# Designing a minibinder against a bacterial VapC toxin

The target is a bacterial VapC family toxin from a type II toxin-antitoxin system.

Target sequence: MPTEAGDPLLLLDTHVWIWWIEGDERHLGHAARNALARGSGTGSLCVSVISVWEIAVLQARSRLALSVGIEEWVRQGLKAPGIVLQALSPAIAINSNRLPGSIHRDPADRILVATARQLGASLVTRDGLLLKYAEDGHLSVLDATP

Starting binder: QFRFFRNDEEFLAFLLRRAEIFEEEKVELFEGDDEDFDDFFERDEDNEDYDRFFRRFLRFLQYLNEFLEEFLQ

Predicted structure:
Amino acid sequence: MPTEAGDPLLLLDTHVWIWWIEGDERHLGHAARNALARGSGTGSLCVSVISVWEIAVLQARSRLALSVGIEEWVRQGLKAPGIVLQALSPAIAINSNRLPGSIHRDPADRILVATARQLGASLVTRDGLLLKYAEDGHLSVLDATP
Amino acid sequence: QFRFFRNDEEFLAFLLRRAEIFEEEKVELFEGDDEDFDDFFERDEDNEDYDRFFRRFLRFLQYLNEFLEEFLQ
């Protein structure tokens, strides 16, 4: 239990956000589920606009079945307890193209990494490439693998 | 006033459809021509098409962000 500052900010990657909102906890490890539950209670969960874009893409490609229509899903997902839509600030936009170390060129990953770094947040993810990038010390992650 | 849609849900649907178009462009630029691992060892920071795509994409995302902030009120 933190004694002073409370829990750190957590930025959810797209799939983690989907699984959390849908209640599909089988895809989330215990550490992630516990951290997300605490963040829900403290207002420390962040979501980037890039994840809204990714959900639209996943649905268009029939890679995602949502419990409601996408417009309502987005509203519910961004208004869920403890979740804040994080602004895509000019600093995040500029820094997404200036990330240190070796990171692949996928725009969504770059924006998520830049967002987490700007916020001082831990990125909650199962993405092996982002977990590997974090080994270099440029990104704080919470590994959400089961 | 530059609202051309009858309600916020229609405008969000339009923005999400535009997101699909950006994804198609992304795939064409980064995956359609280049399928093997050897290319990921090359530096891509000199790719003018990537830079142009990324700038347009960021501007679109900033616009979507502003809309979503209003949509949630």

All structures and changes in binding described here come from computation, not from measurement.

## Round 1: L68->G

Problem: What does L68->G, in the binder's third helix, do?

Solution: The modelled interaction gets much weaker, and no reliable pose emerges. L68 rests against the target's V52, L78 and L85. Glycine offers this hydrophobic patch no side chain and also tends to loosen helices, and either could explain the loss.

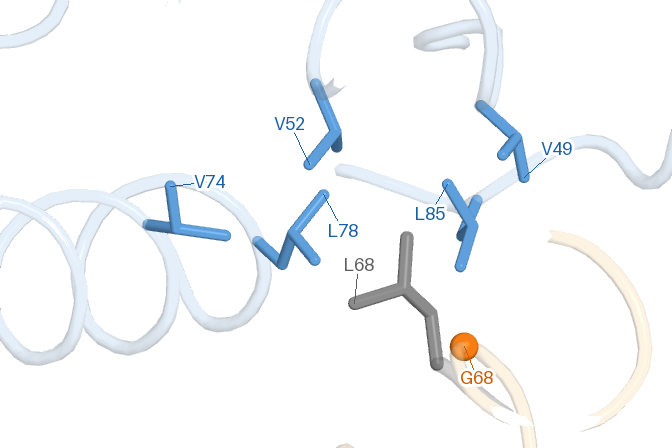
L68->G beside the target's V52, L78 and L85, with the old side chain gray, the new one orange and target residues blue. Dashes in these pictures mark polar contacts in a single prediction; the discussion ignores those that don't recur across predictions.

## Round 2: A19->L and F22->L

Problem: How does the binder fare with A19->L and F22->L in its first helix?

Solution: The pair is predicted to weaken binding, leaving the pose uncertain. A19 lies against the target's W53 and forms a backbone hydrogen bond with it, while F22 only grazes that ring. Leucine may crowd position 19, but the two effects cannot be separated.

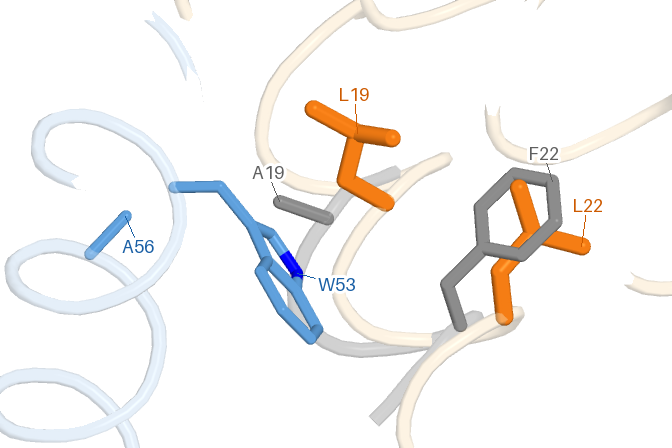
A19->L and F22->L near the target's W53 and A56.

## Round 3: E9->K, L12->E, L61->V and F71->Y

Problem: What follows from combining E9->K, L12->E, L61->V and F71->Y?

Solution: The variant is far inferior by the score and has no dependable pose. In the starting binder, E9 forms a salt bridge with the target's R75, which F71 also touches. L12 meets the target's E71, and L61 sits against its V49, I50 and L88. Putting like charges near the target's R75 and E71 could hurt, as could shortening L61.

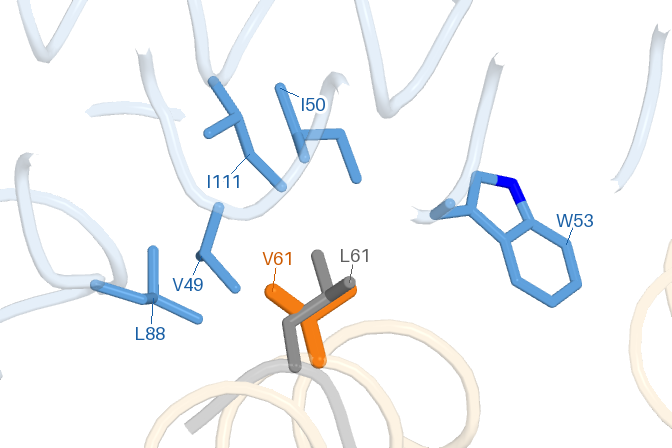
L61->V with the target's V49, I50, W53 and L88.

## Round 4: L12->F and E23->W

Problem: What is the effect of L12->F and E23->W in the first helix?

Solution: The modelled interaction gets stronger, and this design becomes the current lead. Where L12 touches the target's E71, F12 also reaches I70 and V74. W23 keeps the glutamate's contact with the target's V57 and trades W53 for R61. Elsewhere, binder D51 gains a salt bridge to the target's R105. Both rings plausibly cover more nonpolar surface, though neither is tested alone.

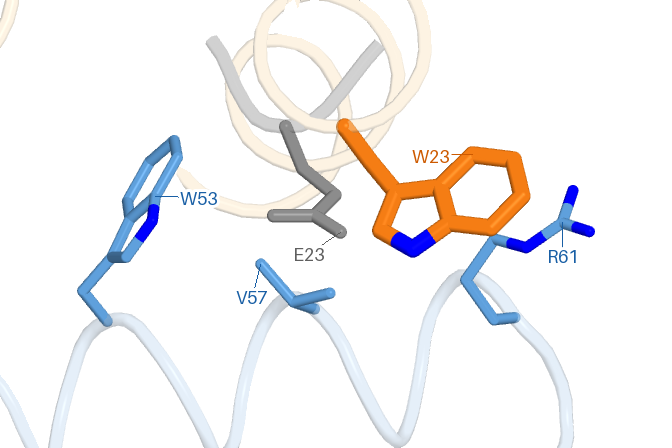
E23->W with the target's W53, V57 and R61.

## Round 5: F22->R

Problem: How does the current lead respond to F22->R?

Solution: This substitution is predicted to impair binding severely, and the binder cannot be placed with confidence. In the current lead, F22 packs against the target's W53. Arginine can stack on tryptophan, but its charge and flexibility apparently make it a poor replacement here.

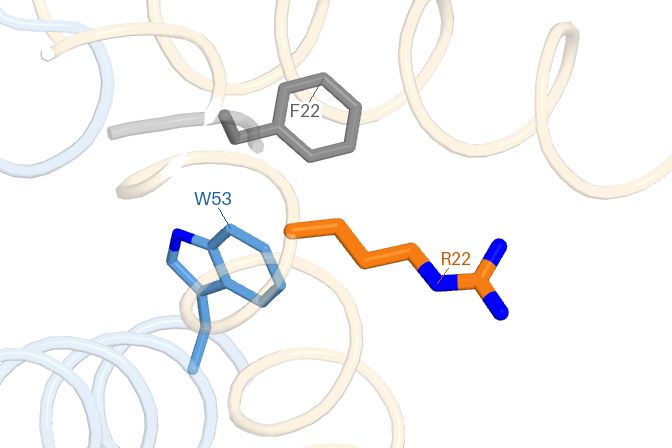
F22->R near the target's W53, with the variant laid onto the earlier pose.

## Round 6: E9->H, N65->R, E69->P and L72->I

Problem: Where do E9->H, N65->R, E69->P and L72->I leave the design?

Solution: Predicted binding weakens greatly, with no trustworthy pose. Binder E9 and E69 hardly touch the target, but N65 hydrogen-bonds to the backbone of its L88, and L72 lies against its L78 and K79. Proline at 69 could kink the helix between these anchors, although the other substitutions may share the blame.

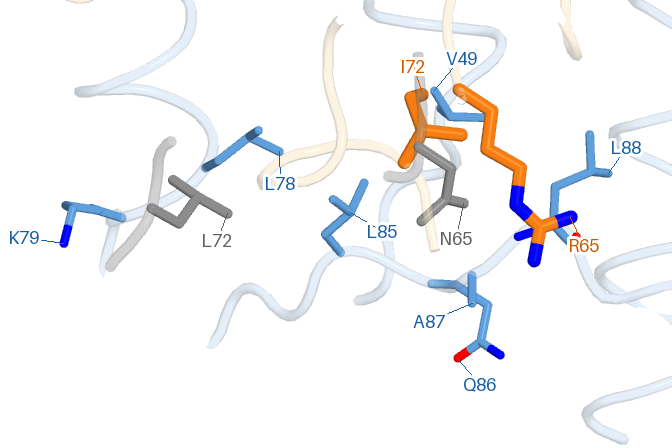
L72->I and N65->R with the target's L78, K79, A87 and L88.

## Round 7: L15->R and L68->V

Problem: What happens with L15->R in the first helix and L68->V in the third?

Solution: By the score, the result is far inferior, and its pose is unresolved. L15 contacts the target's A56, and L68 its V52 and L85. Arginine brings charge to a nonpolar contact, while valine has less reach than leucine. The latter fits round 1, but is not isolated here.

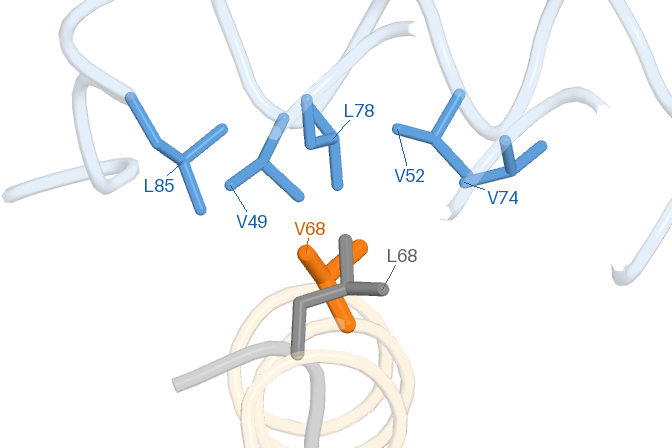
L68->V with the target's V52, L78 and L85.

## Round 8: F12->Y

Problem: What difference does one added hydroxyl, F12->Y, make?

Solution: The modelled interaction gets much weaker. Y12 still touches the target's I70 and E71 but loses V74. Farther away, binder Y50 and D51 lose their hydrogen bond and salt bridge to the target's R105. The hydroxyl may fit poorly on the nonpolar patch and shift the whole binder.

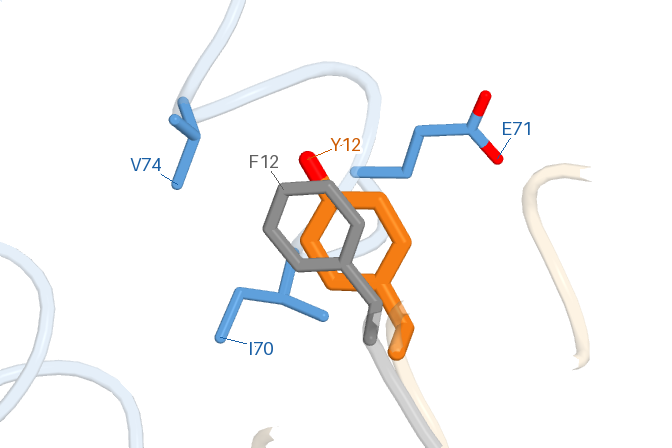
F12->Y with the target's I70, E71 and V74.

## Round 9: F57->H and L64->I

Problem: How do F57->H and L64->I in the third helix affect binding?

Solution: They are predicted to weaken it sharply. F57 packs against the target's I50, W53 and P107, whereas H57 merely brushes W53. I64 keeps the target's V49 but gives up V52 and W53. The salt bridge from binder K26 to target D106 also disappears. A more polar ring and a differently branched side chain probably fill this hydrophobic surface less well.

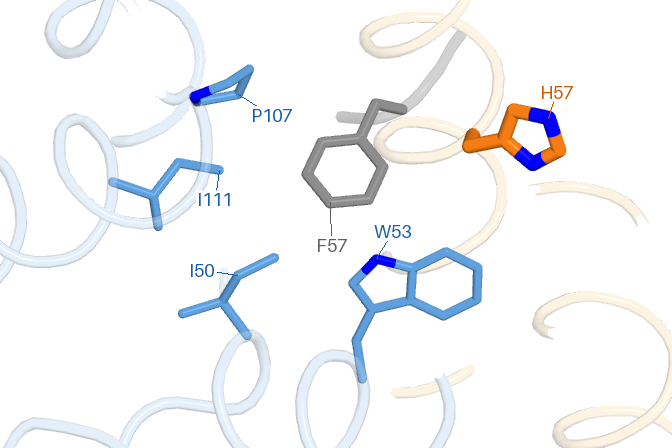
F57->H with the target's I50, W53, P107 and I111.

## Round 10: K26->Q

Problem: What comes of removing a first-helix charge with K26->Q?

Solution: Predicted binding is essentially unchanged, so the current lead stays. K26 forms a salt bridge with the target's D106, while Q26 has no lasting contact. The bridge may be worth little, or new contacts may compensate, such as one between binder D34 and target R63.

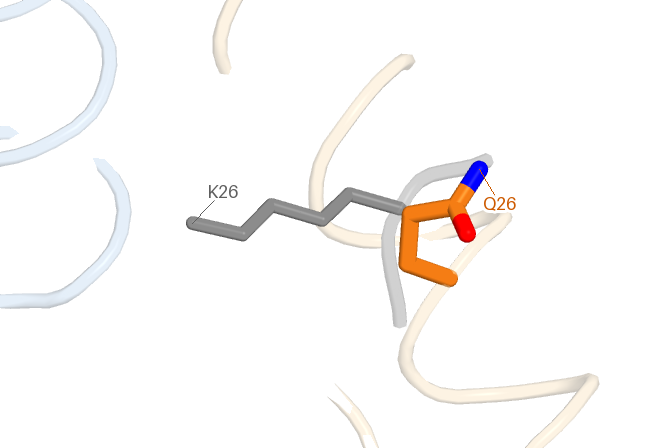
K26->Q, with the old binder laid onto the new pose and no target residue close enough to draw.

## Round 11: L58->F

Problem: What does L58->F in the third helix do?

Solution: It is predicted to improve binding and is carried forward. L58 touches the target's A93 and I111, whereas F58 spreads across L88, S89 and A93. The broader ring seems to fill this spot better, even though binder D51 loses its salt bridge to the target's R105.

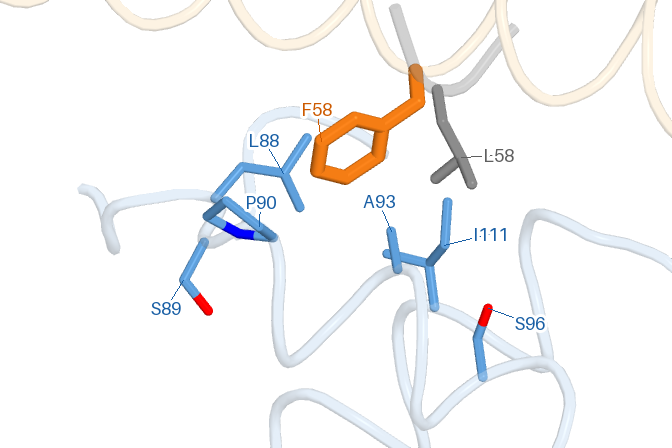
L58->F with the target's L88, S89, A93 and I111.

## Round 12: Y50->Q and L61->R

Problem: How does the third helix respond to Y50->Q and L61->R?

Solution: The modelled interaction becomes far weaker, and no convincing pose remains. Y50 hydrogen-bonds to the target's N97 and leans on its R105. Binder L61 nestles among the target's V49, I50, W53 and L88. Burying a charge there is a likely cost, though losing the tyrosine may also matter.

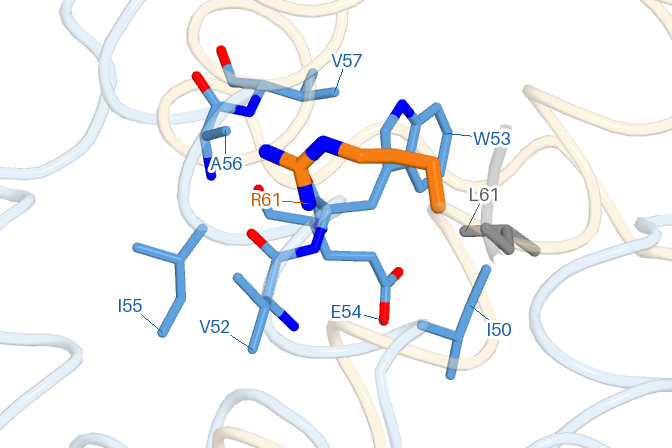
L61->R near the target's I50, V52 and W53, with the variant laid onto the earlier pose.

## Round 13: E9->T, E20->L, F37->W and F41->Y

Problem: What is the combined effect of E9->T, E20->L, F37->W and F41->Y?

Solution: The variant is superior by the score and becomes the current lead. Both glutamates only skim the target, whereas T9 hydrogen-bonds to its E71 and L20 packs against its R61. In the second helix, W37 reaches the target's H104, where F37 has no steady contact. Loop position 41 stays unengaged. Removing a negative charge near the target's E71 and adding packing may both help, but no substitution can take sole credit.

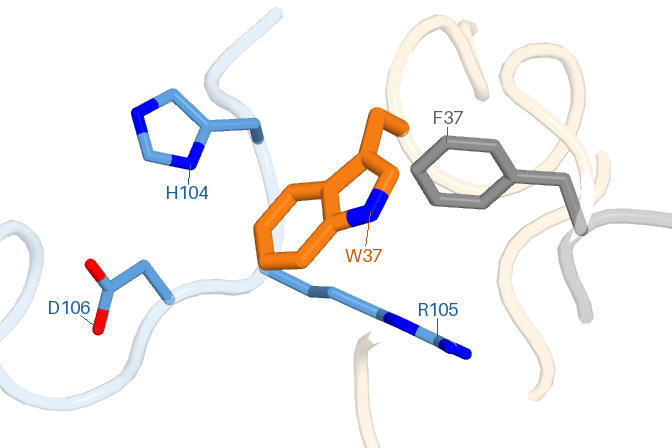
F37->W near the target's H104, R105 and D106, with the old binder laid onto the new pose.

## Round 14: K26->Q and F54->Q

Problem: What happens when K26->Q is paired with F54->Q?

Solution: The pair is predicted to impair binding heavily. F54 covers the target's A93, S96, P107 and I111, while Q54 scarcely reaches N97. Q26 gives up the lysine's salt bridge to the target's D106 and most of its packing. Since K26->Q alone changes little in an earlier lead, losing the ring at 54 is the likelier cause.

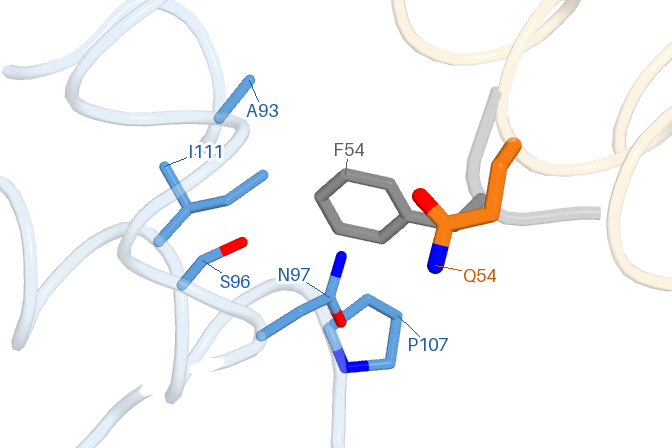
F54->Q with the target's A93, S96, N97, P107 and I111.

## Round 15: F53->Y

Problem: What does an added hydroxyl do in the third helix, with F53->Y?

Solution: The modelled interaction holds about level, and the substitution is not kept. F53 just grazes the target's P107, and Y53 packs against it, while binder F58 loses the target's S89. This position probably lies at the rim, with room for a hydroxyl.

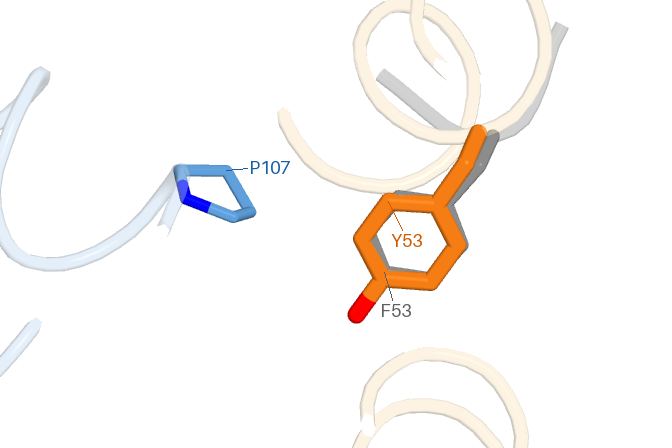
F53->Y beside the target's P107.

## Round 16: T9->D, R43->I, F60->L and N65->Q

Problem: How does the design fare with T9->D, R43->I, F60->L and N65->Q?

Solution: Binding is predicted to weaken greatly. D9 gains a salt bridge to the target's R75 but sits against the like-charged E71, where T9 makes a hydrogen bond. Q65 moves the asparagine's hydrogen bond from the backbone of the target's L88 to that of Q86. L60 loses a faint contact with the target's W53, and position 43 stays clear. With packing both gained and lost elsewhere, the contacts do not readily explain so large a drop.

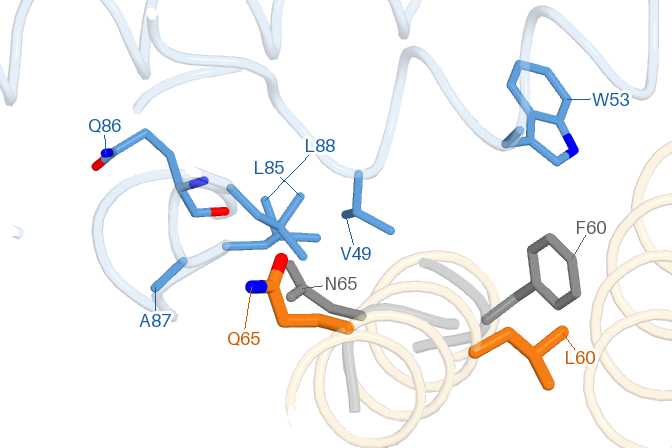
N65->Q and F60->L with the target's W53, Q86, A87 and L88.

## Round 17: E45->K

Problem: What does reversing a loop charge with E45->K do?

Solution: Predicted binding barely moves, and the current lead stands. Neither side chain makes steady contact with the target, which probably explains the indifference. Some contacts lapse elsewhere, including binder F57 with target I111, at no evident cost.

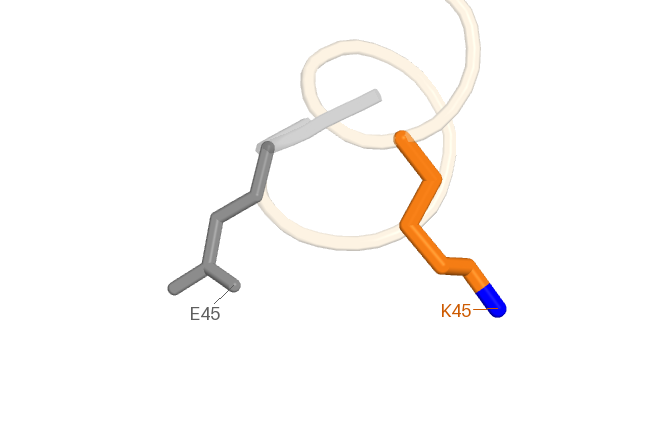
E45->K, with the old binder laid onto the new pose and no target residue near enough to draw.

## What this target wants from a binder

The best design comes from round 13 and carries E9->T, L12->F, E20->L, E23->W, F37->W, F41->Y and L58->F. It is predicted to bind far more strongly than the starting binder, with a confidently modelled interface.

Final binder: QFRFFRNDTEFFAFLLRRALIFWEEKVELFEGDDEDWDDFYERDEDNEDYDRFFRRFFRFLQYLNEFLEEFLQ

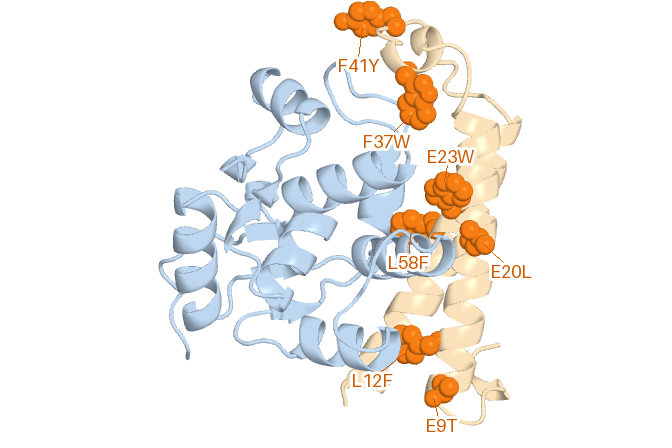
The final complex, with the target pale blue, the binder pale orange and side chains that differ from the start as orange spheres.

The predictions favor a broad hydrophobic face built from the binder's first and third helices. In the third, phenylalanines at 54, 57 and 58 cover the target's I50, W53, L88, A93, P107 and I111. Leucines at 61, 64, 68 and 72 continue over its V49, V52, L78 and L85, while binder N65 hydrogen-bonds to the backbone of the target's L88.

In the first helix, they favor phenylalanine at 12 against the target's I70 and V74, and alanine at 19 and phenylalanine at 22 beside its W53. Binder T9, L20, W23 and W37 add contacts with the target's E71, R61, V57 and H104, though each arrives as part of a group.

The clearest things to avoid are glycine at 68, arginine at 22 and tyrosine at 12. Combined substitutions also caution against polar or shorter side chains on the hydrophobic face, and against proline within the third helix. Binder positions 26, 45 and 53 tolerate the single changes tried, and overall the predictions appear to reward close nonpolar packing more than individual salt bridges.